The binder covers a face of a Caldisericota MoaD family protein made of beta strands, their adjoining loops and the edge of a helix. Aromatic and aliphatic side chains lie exposed there, beside two lysines and an arginine.

Target sequence: MAHVKIKMYATIREKFKEGEVEIDAETVIDAIKKMVEKYPILRDEVLNENGSLKNDYIYLLNGRNVEFLEKGNTPLKDGDKISIFPPVAGG

The starting binder is a 120-residue nanobody: QVQLQESGGGLVQAGGSLRLSCAASGSIYRIYIMGWYRQAPGKQRELLASIDDYGDAEYADSVKDRFTISRDNAKNTVYLQINSLKPEDTAVYYCNSFAILSKYDYGWYWGQGTQVTVSS

Structure prediction before any mutation:
Amino acid sequence: MAHVKIKMYATIREKFKEGEVEIDAETVIDAIKKMVEKYPILRDEVLNENGSLKNDYIYLLNGRNVEFLEKGNTPLKDGDKISIFPPVAGG
Amino acid sequence: QVQLQESGGGLVQAGGSLRLSCAASGSIYRIYIMGWYRQAPGKQRELLASIDDYGDAEYADSVKDRFTISRDNAKNTVYLQINSLKPEDTAVYYCNSFAILSKYDYGWYWGQGTQVTVSS
Repeated sequence: MAHVKIKMYATIREKFKEGEVEIDAETVIDAIKKMVEKYPILRDEVLNENGSLKNDYIYLLNGRNVEFLEKGNTPLKDGDKISIFPPVAGG
Repeated sequence: QVQLQESGGGLVQAGGSLRLSCAASGSIYRIYIMGWYRQAPGKQRELLASIDDYGDAEYADSVKDRFTISRDNAKNTVYLQINSLKPEDTAVYYCNSFAILSKYDYGWYWGQGTQVTVSS
């Protein structure tokens, strides 16, 4: 278990004005799931309906995109910061 | 395709101040995070301050009493006011940003750095 901070950006903050949550968790996906359990309004904003990370979202661990790590299974350490960004429009 | 240009560095006497600027240019959809780092000879690059697009700033404990980060979203420019400078602050100062260019083109971009030299 690591004590970590999750910071949310852009349109996610419009639905969750606190914008930041502290969570005890073992991995990136574990932290996000626990946050959603505590704040159900975030469920569809930060995870797919099946509970997986959204492919078009950006999830950073201490500034590193988790796509270049172990994705949702990336382990956490005390003091880590997870950042979540929703997709851009268009493309 | 994002260019970051630092300016405002130079030689300054101990106790003095400088204001560093870093302008981002290019085909940018949005910049979520801008930050300042420094690297002294023989040391690792260290984070000094970061600021998000809502203006929420975070500082390293070593500098939070003397440095102030701010940002102008209309100009895609970040500033670092560095006060009460000490010889130990001598370093190359880098800005970076987490920028989105398109749906599949995003990441961290770095400037080339600006030298700050503090004389006693």

Residues are numbered sequentially along each chain, without an antibody numbering scheme. Every structure and binding outcome here is computed, and none is measured. Each variant is built on and compared with the current lead, initially the starting nanobody.

## Variant 1: I33->T/Y54->F/F98->V

I33 in CDR1 rests on target Y9 and F85. Y54 in CDR2 hydrogen-bonds to the target's A10 backbone and lies against its R13, while F98 in CDR3 covers target I58, L60 and F85. The modelled interaction gets weaker, with no reliable pose. Lost hydrophobic bulk or the missing hydroxyl could each be responsible.

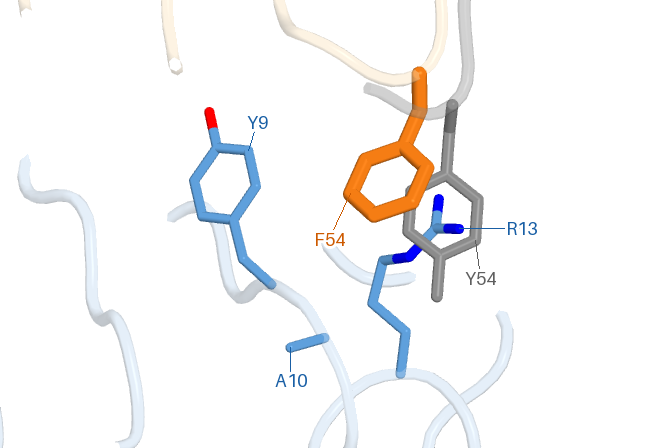
Y54->F near target Y9, A10 and R13, with the old side chain gray, the new one orange and target residues blue. Here and below, any dashes link polar atoms that lie close in one sampled model; the text goes by what most predictions agree on, which may be fewer bonds.

## Variant 2: I33->L

Only the isoleucine against target Y9 and F85 changes. Computed binding goes down, and the binder's placement becomes uncertain. Leucine is equally large but branches farther from the backbone, so shape probably matters between these rings.

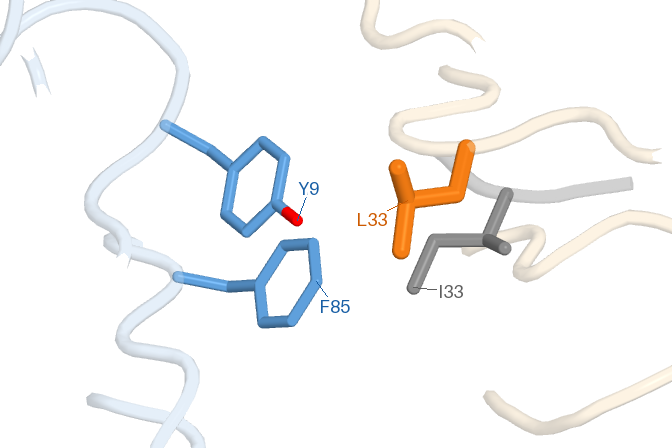
I33->L beside target Y9 and F85.

## Variant 3: D52->N/Y106->H

D52 in CDR2 forms salt bridges with target K7 and R13 and touches its Y9. Y106 in CDR3 leans on target I58. The pair is predicted to impair binding and leaves no dependable pose. Neutralizing the aspartate is a plausible cause, though histidine also offers less hydrophobic surface.

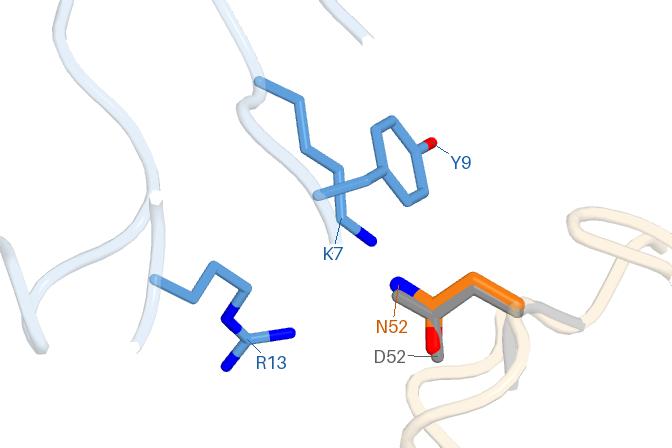
D52->N with target K7, Y9 and R13, overlaid on the earlier design's pose.

## Variant 4: F98->L

The F98 ring spans target I58, L60 and F85. With leucine, the modelled interface deteriorates and its geometry is unclear. A smaller aliphatic group probably cannot cover this broad patch.

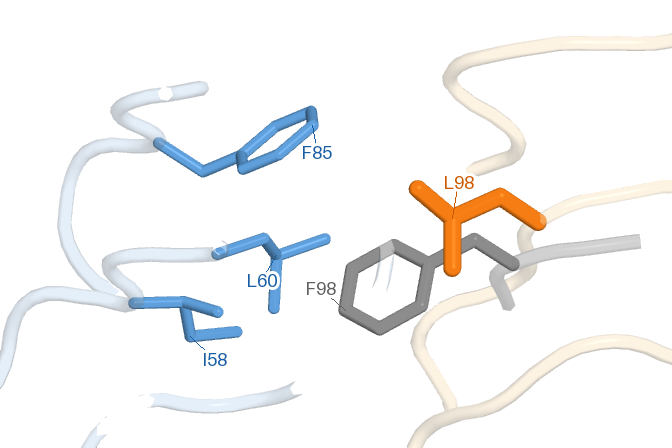
F98->L near target I58, L60 and F85.

## Variant 5: D56->N

Binder D56, in CDR2, makes a salt bridge with target R13. The edit is predicted to diminish binding, and no convincing pose emerges. Asparagine nearly preserves the shape, which points to charge as the useful feature.

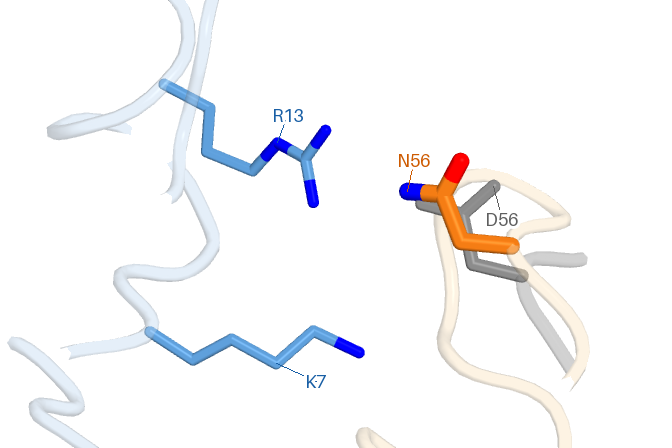
D56->N beside target K7 and R13.

## Variant 6: D56->Q

The same partner of target R13 becomes a longer amide. Computed binding goes down, again without a settled pose. Extra reach apparently cannot replace a negative charge.

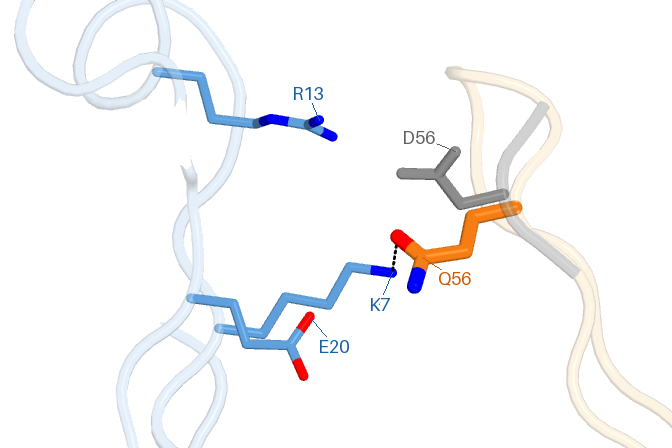
D56->Q with target K7, R13 and E20.

## Variant 7: Y106->E

Y106 lays its ring against target I58. The modelled interaction gets weaker, and the complex cannot be placed with confidence. A carboxylate is likely a poor neighbor for that nonpolar side chain.

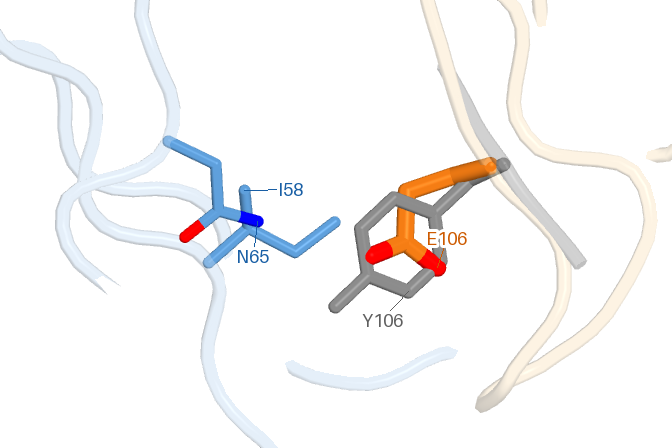
Y106->E near target I58 and N65, overlaid on the earlier design's pose.

## Variant 8: I33->F/I100->V

I33 contacts target Y9 and F85, and I100 in CDR3 contacts target V88. Together the edits are predicted to boost binding, and this variant becomes the current lead. F33 keeps both aromatic partners, while V100 only grazes V88. Binder Y32 trades target A10 for Y9. A ring may fit well among the target's rings, but neither edit is tested alone.

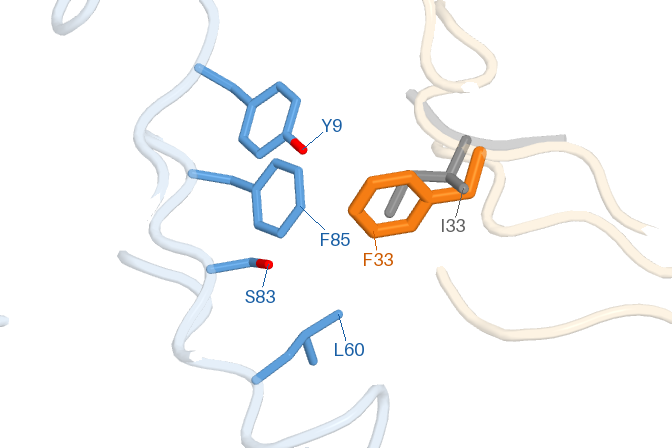
I33->F among target Y9, L60, S83 and F85.

## Variant 9: E58->Q

E58 in CDR2 pairs with target K81. Computed binding falls sharply, and no trustworthy pose remains. Glutamine has nearly the same dimensions, so the salt bridge is the likely loss.

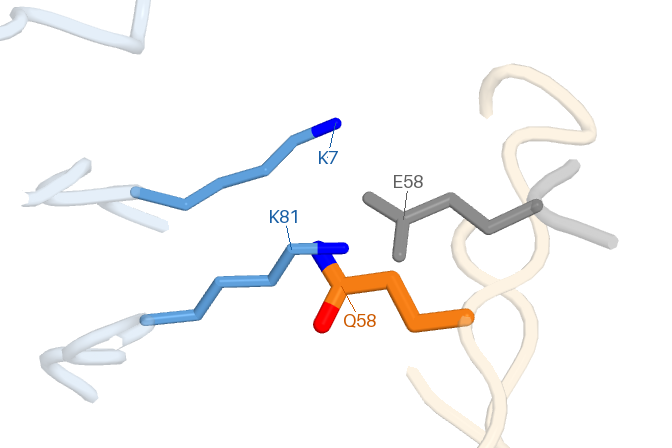
E58->Q near target K7 and K81.

## Variant 10: F33->I/W108->F

F33 sits against target Y9 and F85. W108 in CDR3 lies on target G63 and hydrogen-bonds to its backbone. The modelled interface deteriorates. I33 retains both partners, F108 touches target L60 and G63 without the hydrogen bond, and binder V100 closes on target V88. Losing either the indole NH or the ring at 33 could explain the decline.

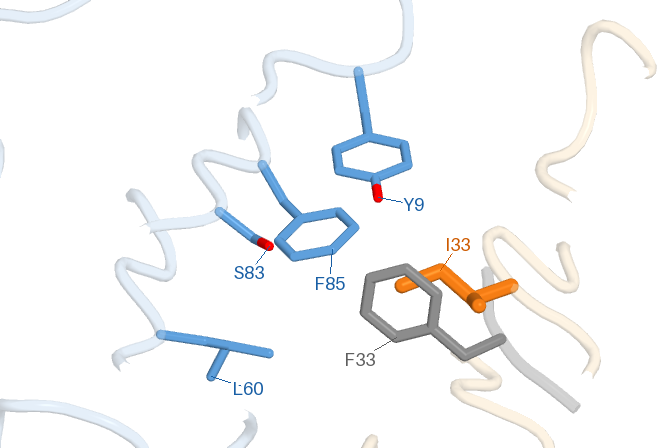
F33->I among target Y9, L60, S83 and F85.

## Variant 11: Y54->W/E58->Y

Y54 touches target Y9 and R13 and bonds to the A10 backbone, while E58 pairs with target K81. These edits are predicted to impair binding severely, leaving the pose unresolved. Given variant 9, removing the acid may suffice, so tryptophan's own effect is unknown.

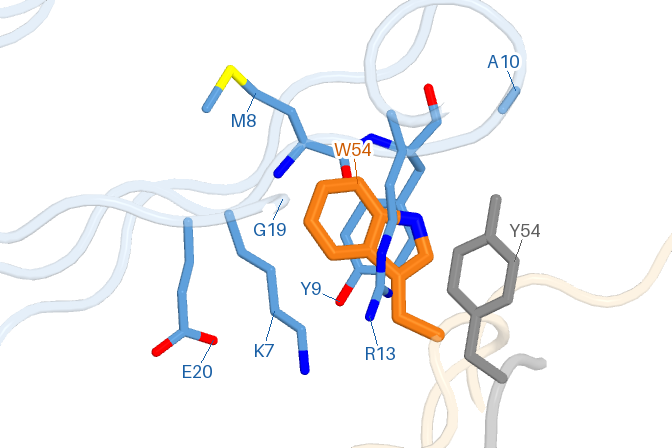
Y54->W near target Y9, A10 and R13, overlaid on the earlier design's pose.

## Variant 12: F33->W/Y106->F

F33 meets target Y9 and F85, and Y106 meets target I58. The modelled interaction gets much weaker, with no credible placement. Tryptophan may be too bulky here, although the loss of the Y106 hydroxyl could also contribute.

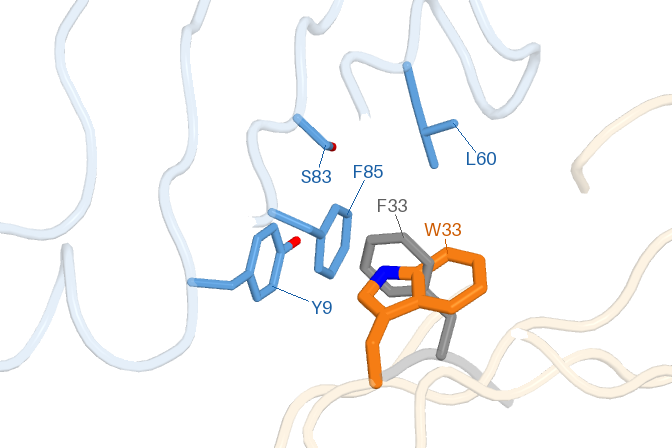
F33->W among target Y9, L60, S83 and F85.

## Variant 13: D53->I

D53 in CDR2 only brushes target Y9. The modelled interface improves, making this the current lead. I53 now rests on Y9, probably a better match than a carboxylate for the ring. Binder Y32 gains a hydrogen bond to the target's P86 backbone, and binder F33 and V100 reach target L60 and P87, respectively. Binder D56 loses its salt bridge with target R13.

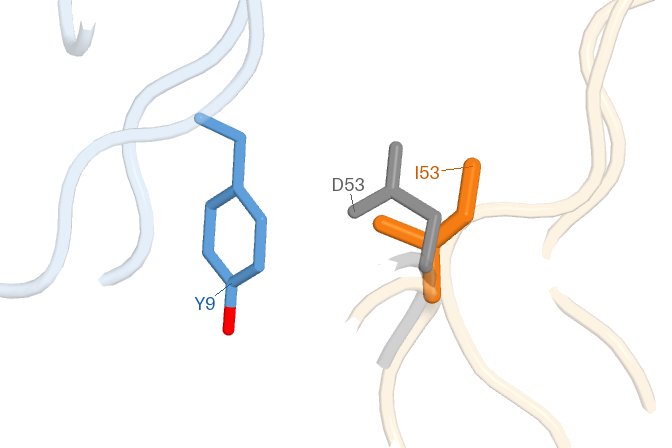
D53->I beside target Y9.

## Variant 14: E58->D

E58 holds the salt bridge to target K81. Computed binding is essentially unchanged, and the current lead keeps glutamate. D58 forms the same bridge, suggesting that the flexible lysine accommodates either length of acid.

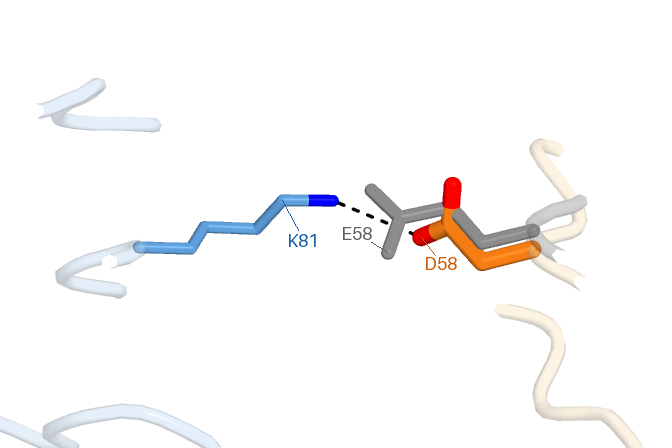
E58->D beside target K81.

## Variant 15: D56->L

In the current lead, binder D56 pairs with target K7. Leucine is predicted to diminish binding greatly, and the pose becomes unreliable. As with both amides, the probable cause is the missing charge beside the target's basic residues.

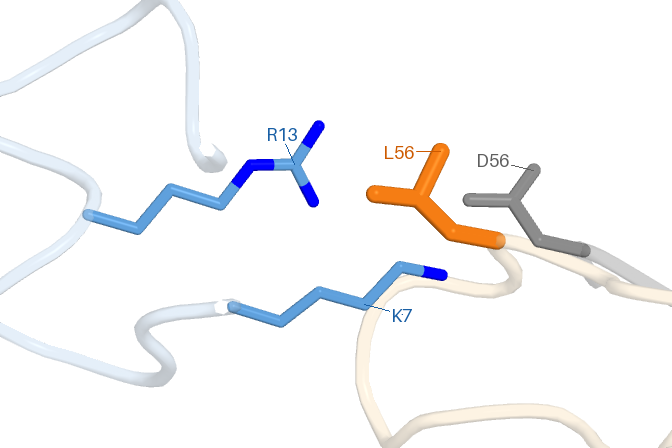
D56->L near target K7 and R13.

## Variant 16: Y29->F/S102->A/D105->Y

Y29 in CDR1 touches target V88 and A89 and hydrogen-bonds to the A89 backbone. In CDR3, S102 grazes target V88, and D105 has no persistent partner. The trio is predicted to improve binding and is carried forward as the current lead.

F29 keeps only V88, A102 still grazes it, and Y105 makes no lasting contact. Binder Y104 now meets target D56, and binder Y106 hydrogen-bonds to target N65, while the contacts with target P86, L60 and P87 gained in variant 13 disappear. CDR3 may settle differently, but the contacts do not clearly explain the gain or single out an edit.

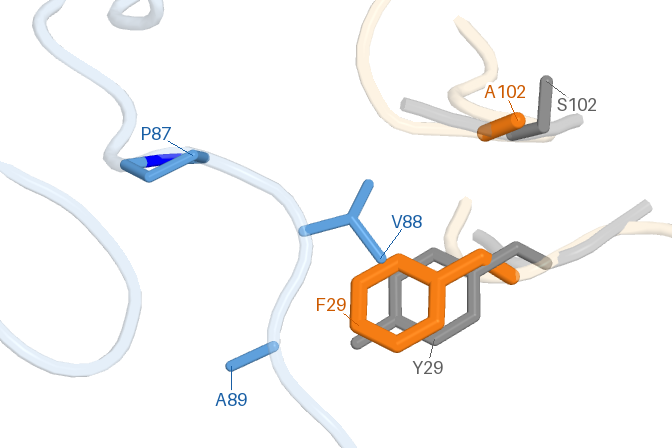
Y29->F and S102->A near target P87, V88 and A89.

## Variant 17: D52->S

D52 forms a salt bridge with target K7, and both touches and hydrogen-bonds to target Y9. Computed binding drops steeply, without a well-defined pose. Serine is short and neutral, so it probably cannot serve both partners.

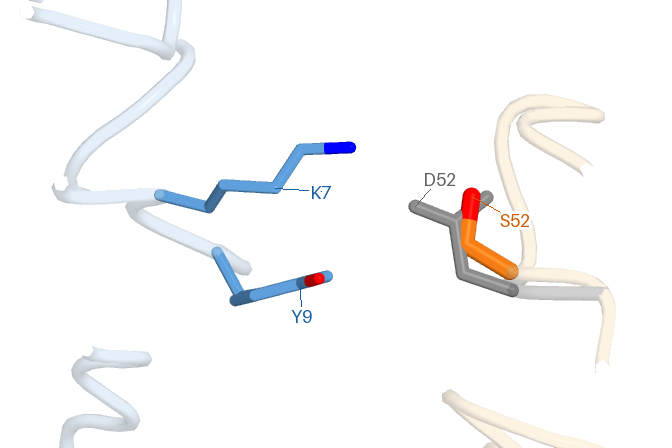
D52->S beside target K7 and Y9.

## Variant 18: F33->L/F98->L

F33 contacts target Y9 and F85, while F98 covers target I58, L60 and F85. The modelled interface deteriorates badly, and no firm pose is found. Each leucine also fares poorly alone in the starting design, so both probably fit poorly around F85.

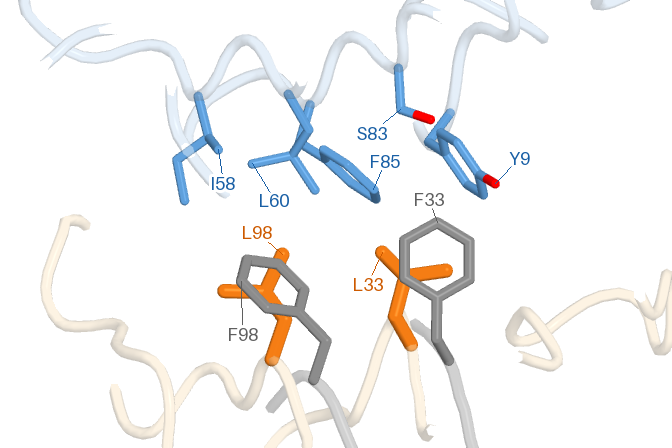
F98->L and F33->L with target Y9, I58, L60, S83 and F85.

## What the target wants

The best design overall is variant 16: QVQLQESGGGLVQAGGSLRLSCAASGSIFRIYFMGWYRQAPGKQRELLASIDIYGDAEYADSVKDRFTISRDNAKNTVYLQINSLKPEDTAVYYCNSFAVLAKYYYGWYWGQGTQVTVSS

It carries Y29->F/I33->F/D53->I/I100->V/S102->A/D105->Y. Its predicted binding is far stronger than the starting nanobody's, though the modelled interface is only moderately certain.

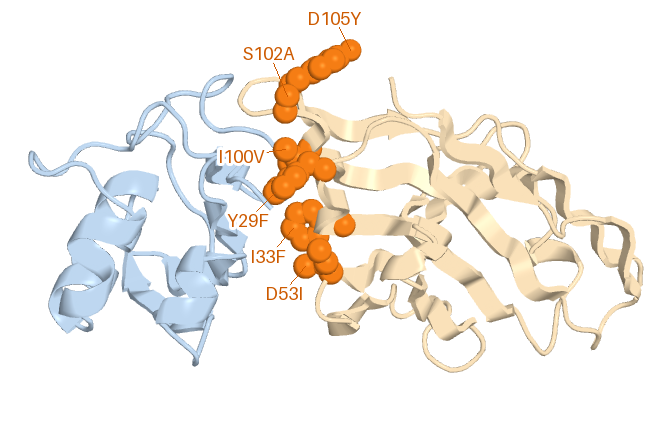
The final complex, with the target pale blue, the binder pale orange and side chains that differ from the start as orange spheres.

The predictions favor a hydrophobic center over target Y9, I58, L60 and F85. Phenylalanine at binder 98 and isoleucine at 53 have support from single edits. Phenylalanine at 33, alongside Y32, is favored only in combination with other edits. Leucine is best avoided at 33 and 98, and tryptophan at 33 is suspect.

Beside that center, the predictions favor acids facing the target's basic residues: aspartate at binder 52 and 56 for target K7, and glutamate or aspartate at 58 for target K81. Every variant that neutralizes one of these lowers computed binding. Acids are disfavored, however, at binder 53 and 106, which face target Y9 and I58.

Around the rim, the favored design uses aromatics that also hydrogen-bond: binder Y54 to the target's A10 backbone, Y106 to its N65 and W108 to its G63 backbone. No variant replacing them improves predicted binding, although only Y106 is edited alone, so the value of each hydrogen bond remains an inference.